The target was the sulfurtransferase TusA from Anaeromyxobacter.

Target sequence: MGSIMKIDCSGMRCPQPVLKLAVETAETPSGTMVEITGDCPTFEKDIRTFCERRRKTLLSVRGDGVKTVIQIQY

Starting minibinder: SPEAGARFAARNINLVRQGAARLRYSPEYKLELLNFVEDPLMRHKRASSDPYERMALQEAINVVRQIKPIMRRKIAEKRAAQ

All structures and binding effects described here were predicted by a model, and none was measured in an experiment.

The first mutant combined R11→D and P40→L. In the starting binder, R11 on helix 1 lay against target Q16, and P40 on helix 2 against target V18. Predicted binding was about unchanged, so the start remained the parent sequence. D11 only grazed Q16, while L40 reached target P15, V18 and L19. Other helix 2 contacts with target L19 and A22 disappeared, so gains and losses may have cancelled.

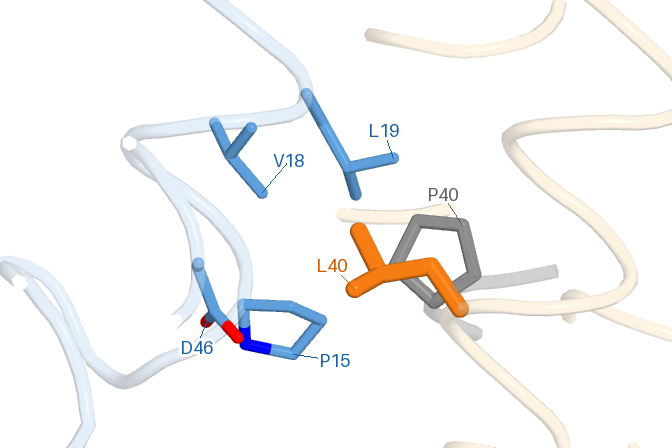
P40→L, with the old side chain in gray, the new one in orange, and target P15, V18, L19 and D46 in blue. Dashes in these pictures mark polar contacts in a single prediction; the discussion ignores those that don't recur across predictions.

The next mutant paired F8→L with E32→L. F8 on helix 1 had rested on target R13 and Q16, and E32 on helix 2 had formed a salt bridge with target R54. The pair was predicted to weaken binding greatly and was dropped. The model could not place this binder reliably. Losing the aromatic ring, the charge pair or both could have been responsible.

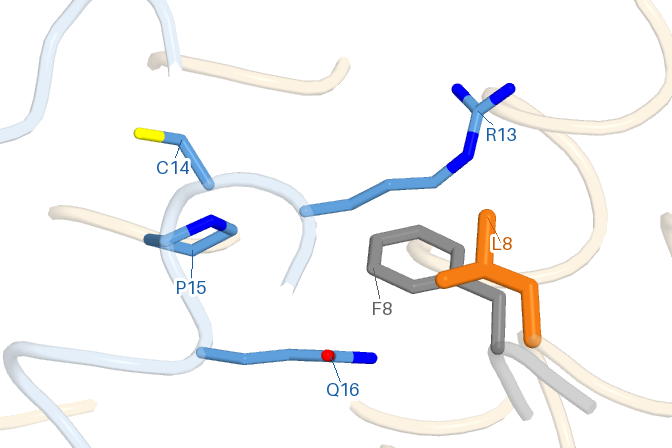
F8→L beside target R13, C14, P15 and Q16.

The swap R11→G removed the helix 1 side chain that leaned on target Q16. By the model, this mutant was more likely to bind, and it became the parent sequence. G11 hardly reached Q16, but binder F8 gained contact with target P15. Glycine usually destabilizes a helix, so the benefit may have come from letting the nearby ring settle against the target.

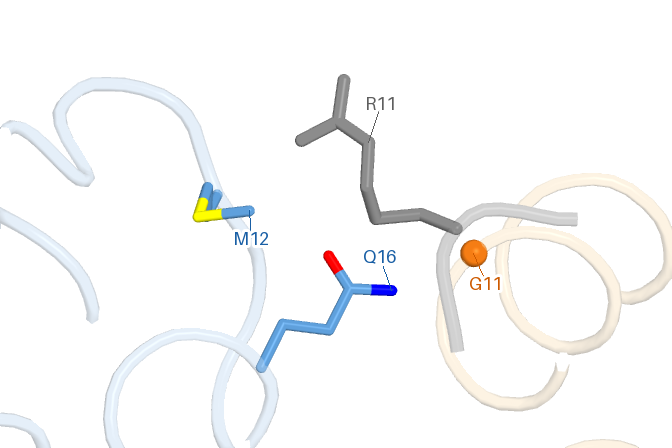
R11→G near target M12 and Q16.

A4→Q and V37→N came together. A4 on helix 1 had just brushed target R13, and V37 on helix 2 had sat against target L19. Expected binding stayed level, and neither swap was kept. Q4 remained marginal and N37 still met L19, although binder L33 lost target V23. Position 37 apparently tolerated a polar side chain of modest size.

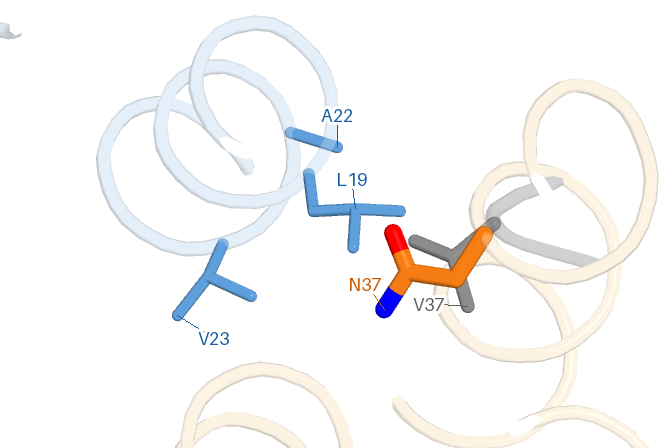
V37→N with target L19, A22 and V23.

Another mutant carried G19→K and E32→Q. Binder G19 on helix 1 had scarcely touched target V23, while E32 had paired with target R54. The model rated it far less likely to bind, and the parent sequence stood. No dependable binding arrangement emerged. Glutamine could not preserve the salt bridge, and lysine put a charge near a hydrophobic valine, so either swap might have done the damage.

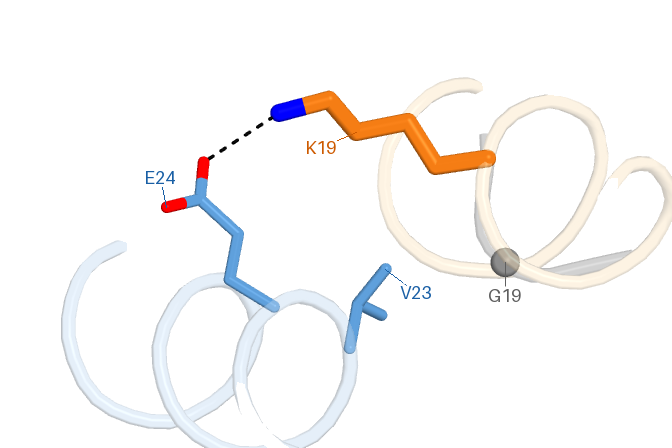
G19→K near target V23 and E24.

V37→S and L41→I altered two helix 2 residues that both pressed on target L19. Together they were predicted to weaken binding sharply and were discarded. The modelled complex was too uncertain to show new contacts. A small polar serine beside a branched isoleucine may have covered the target leucine poorly, though their separate effects were unknown.

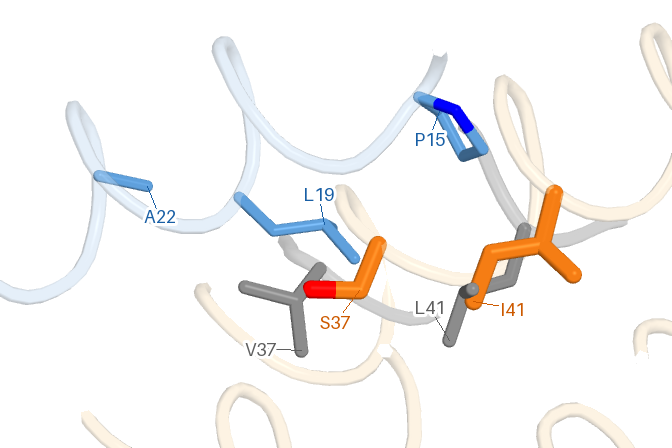
L41→I and V37→S with target P15, L19 and A22.

The swaps G19→L and P40→T changed the binder glycine at the edge of target V23 and the proline lying on target V18. This mutant was far more likely to bind, by the model, and both swaps entered the parent sequence. Binder L19 now packed against target V23, and T40 against target P15. Binder Q18 also reached V23, R22 hydrogen-bonded to that valine's backbone, and the backbone of F8 bonded to target Q16. In exchange, binder Y25 lost its bond to V23, and Y29 its contacts with target A26. Burying the valine was a plausible source of the gain, as was removing a proline from within helix 2, but neither swap was tested alone.

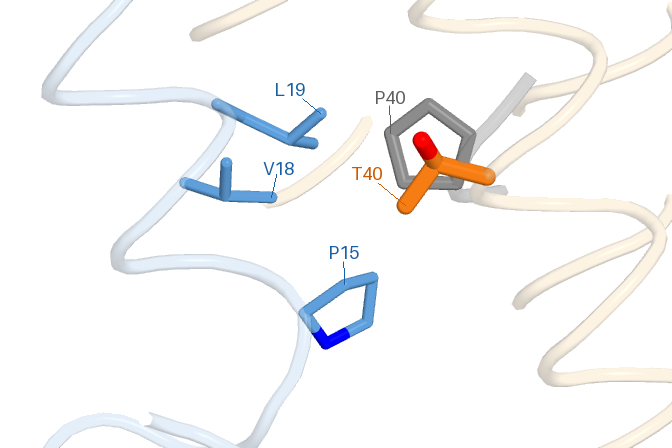
P40→T beside target P15, V18 and L19.

Y25→F was then joined with R43→L. In the loop after helix 1, Y25 had touched target A26 and hydrogen-bonded to the backbones of A26 and E27. R43 on helix 2 only skimmed target D46 and T49 in this parent. Computed binding hardly moved, and the swaps were left behind. F25 retained the packing on A26 without the hydrogen bonds, and L43 made no lasting contact. Neither the tyrosine hydroxyl nor the arginine seemed to have contributed much.

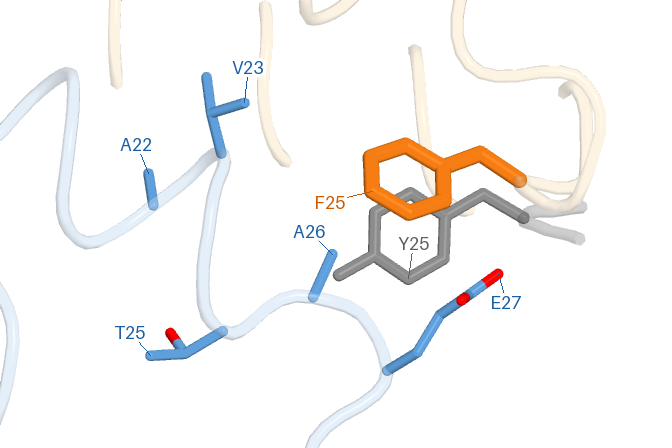
Y25→F with target A22, V23, T25, A26 and E27.

F8→I was made alone. By now binder F8 spanned target R13, C14, P15 and Q16, with its backbone bonded to Q16. The swap was predicted to weaken binding severely, so F8 stayed. I8 held only R13, and farther away binder Q18 lost target V23 and Y25 lost its hydrogen bonds, although Y29 regained target A26. Hydrophobicity alone appeared insufficient: a short, branched side chain probably could not cover the surface that the flat ring had.

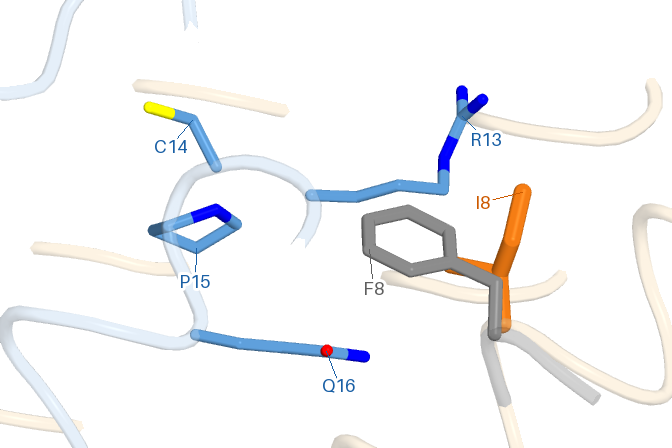
F8→I against target R13, C14, P15 and Q16.

The following mutant combined F8→L, again replacing the ring that covered target R13 through Q16, with N14→Q, at a helix 1 position lacking any stable target contact. It was much less likely to bind, by the model, and was set aside. L8 touched only R13, and Q14 stayed unengaged. Binder Q18, R24 and Y25 also lost contacts, while Y29 picked up target A26. The resemblance to the isoleucine mutant suggested that the missing ring was the main cause.

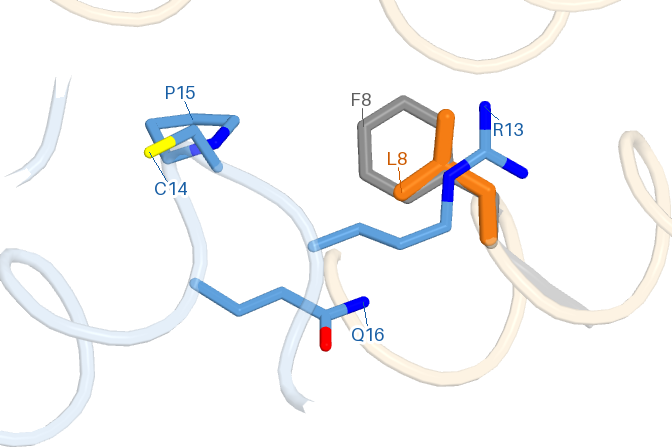
F8→L with target R13 through Q16.

Y25→A trimmed the loop tyrosine that lay on target A26 and bonded to the backbones of A26 and E27. This swap was predicted to strengthen binding and was carried forward. A25 still touched A26, while binder R22 now rested on target E27 and the backbones of L23 and R24 hydrogen-bonded to that glutamate. Since the mutant with phenylalanine here had changed little, removing the bulky ring may have been what let the loop draw closer.

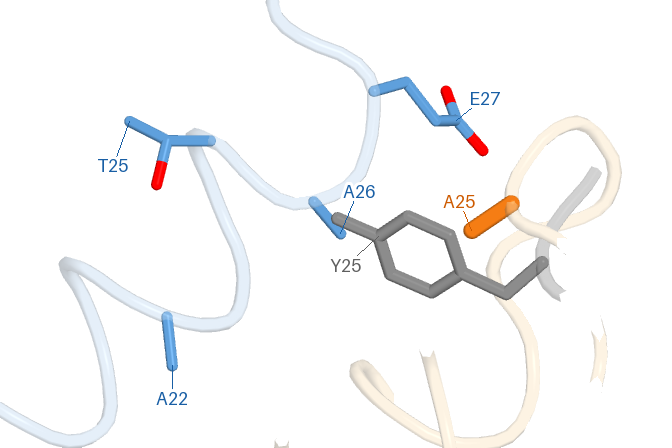
Y25→A near target A22, T25, A26 and E27.

N12→F and D50→G were tried next. N12 on helix 1 had hydrogen-bonded to target Q16, and D50, in the loop after helix 2, had made only glancing contact with target R13. The model judged this mutant far less likely to bind, and it was not retained. F12 spread over target P15, Q16 and L19, and binder L23 and F36 added contacts too. However, the hydrogen bond from position 12 was gone, and binder F8 lost target C14, P15 and its backbone bond to Q16. The new ring probably competed with F8 for the same surface.

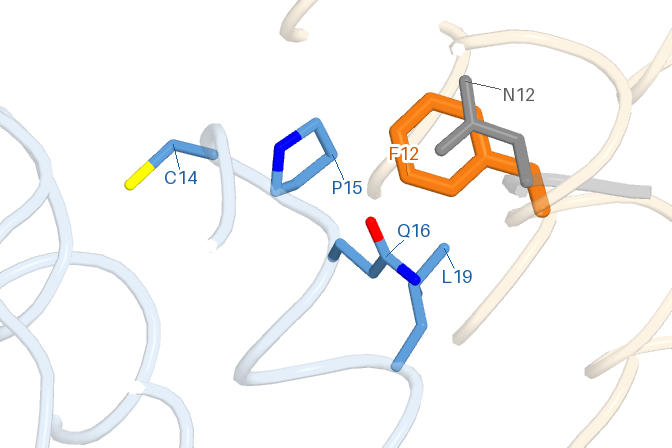
N12→F beside target C14, P15, Q16 and L19.

Y29→Q and F36→W changed two aromatic residues of helix 2. Y29 had contacted target A26 and R54, and F36 had nestled among target V18, T49, F50 and R53. The swaps were predicted to weaken binding greatly, leaving the parent sequence in place. Q29 had no persistent contact, and W36 kept its neighbours except T49. Binder R22 and L23 lost contacts with target E27, and E32 stopped packing against R54. Tryptophan may have been too large for the site, but its effect could not be separated from that of Q29.

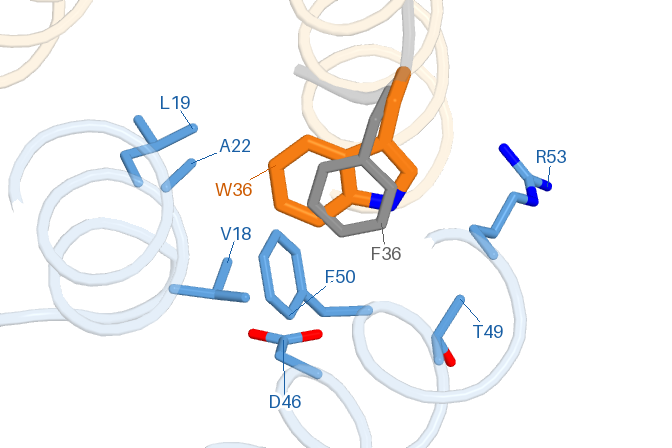
F36→W among target residues including V18, T49, F50 and R53.

R24→K exchanged one positive loop residue for another. Binder R24 had lain against target E27 and hydrogen-bonded to it through its own backbone. The mutant was about as likely to bind as its parent, by the model, and R24 was retained. K24 made both interactions, as suited a similarly long side chain on the same backbone.

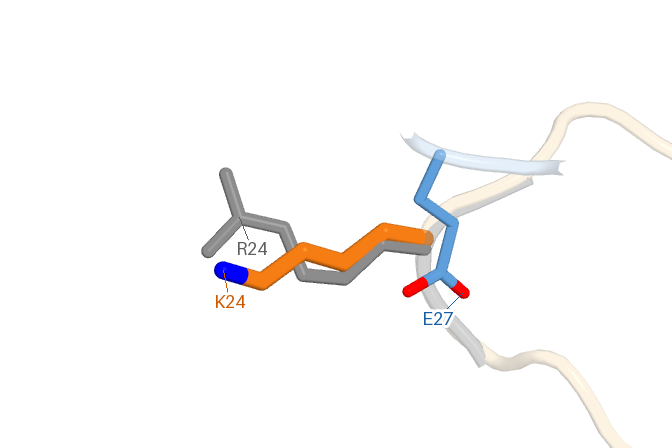
R24→K next to target E27.

R24→S put a short, neutral residue in place of the same arginine, with its packing and backbone bond to target E27. Predicted binding was again essentially unchanged, and the swap was not adopted. S24 kept both interactions, although binder R22 lost target V23 and L23 lost its bond to E27. Taken with the lysine mutant, this suggested that position 24 needed neither length nor charge.

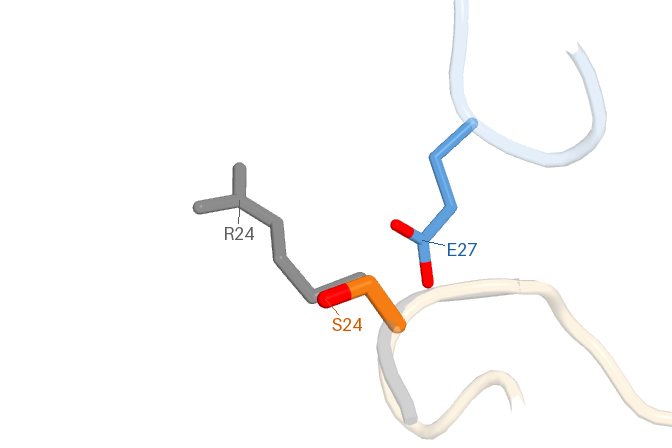
R24→S next to target E27.

L23→R arrived with Y29→T. The backbone of binder L23 in the loop had bonded to target E27, and Y29 had leaned on target A26 and R54. The pair was predicted to strengthen binding and joined the parent sequence. Yet R23 and T29 only brushed those partners, and binder E32 lost its packing against R54 while still forming a salt bridge with it. The contacts did not explain the gain.

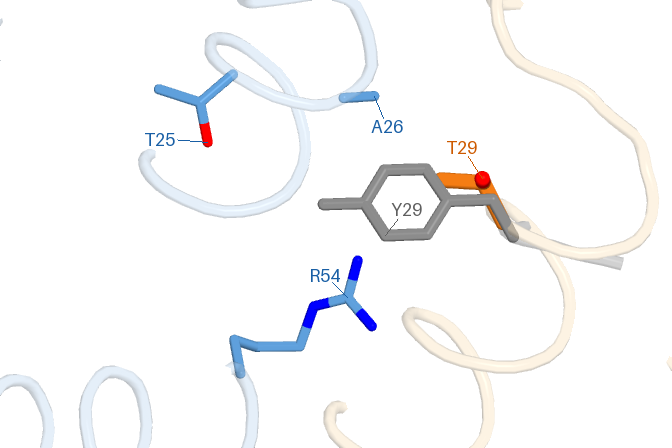
Y29→T with target T25, A26 and R54.

V37→A and H44→R both lay on helix 2. V37 had touched target L19, while H44 had packed against target C14, P15 and T42 and hydrogen-bonded to D46. Modelled binding was much the same, and the parent sequence was kept. A37 only grazed L19, and R44 lost the hydrogen bond and most of the packing. Why these losses cost so little was not evident from the contacts.

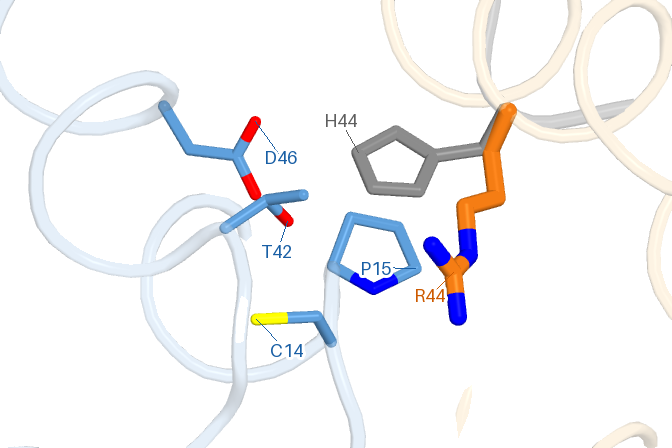
H44→R near target C14, P15, T42 and D46.

The best design overall carried R11→G, G19→L, L23→R, Y25→A, Y29→T and P40→T. By the model, it was far more likely to bind than the start, and its interface was predicted with confidence.

Final minibinder: SPEAGARFAAGNINLVRQLAARRRASPETKLELLNFVEDTLMRHKRASSDPYERMALQEAINVVRQIKPIMRRKIAEKRAAQ

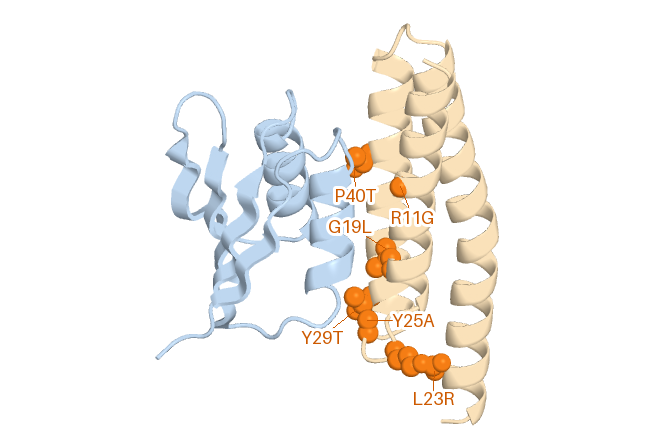
The final complex, with the target in pale blue, the binder in pale orange, and side chains that differ from the start as orange spheres.

The predictions favored, most clearly, an aromatic ring at binder position 8 covering target R13 through Q16, with a small hydrogen-bonding residue such as N12 beside it. They favored leucine at binder position 19, on target V23, in combination with threonine at 40, on target P15. Small residues did well at 11 and 25, the latter apparently helping the loop backbone reach target E27. On helix 2, the best design kept F36 among target V18, T49, F50 and R53, and an acidic E32 opposite target R54, although the evidence for both came from paired swaps. Its salt bridges from binder D39 to target R53 and from binder E53 to target R13 were never tested. Binder positions 24, 37, 43 and 44 accepted at least some changes.

The predictions argued against aliphatic replacements for F8 and, less certainly because the swaps came in pairs, against a bulky ring at 12, lysine at 19, an uncharged residue at 32, tryptophan at 36, and serine at 37 together with isoleucine at 41.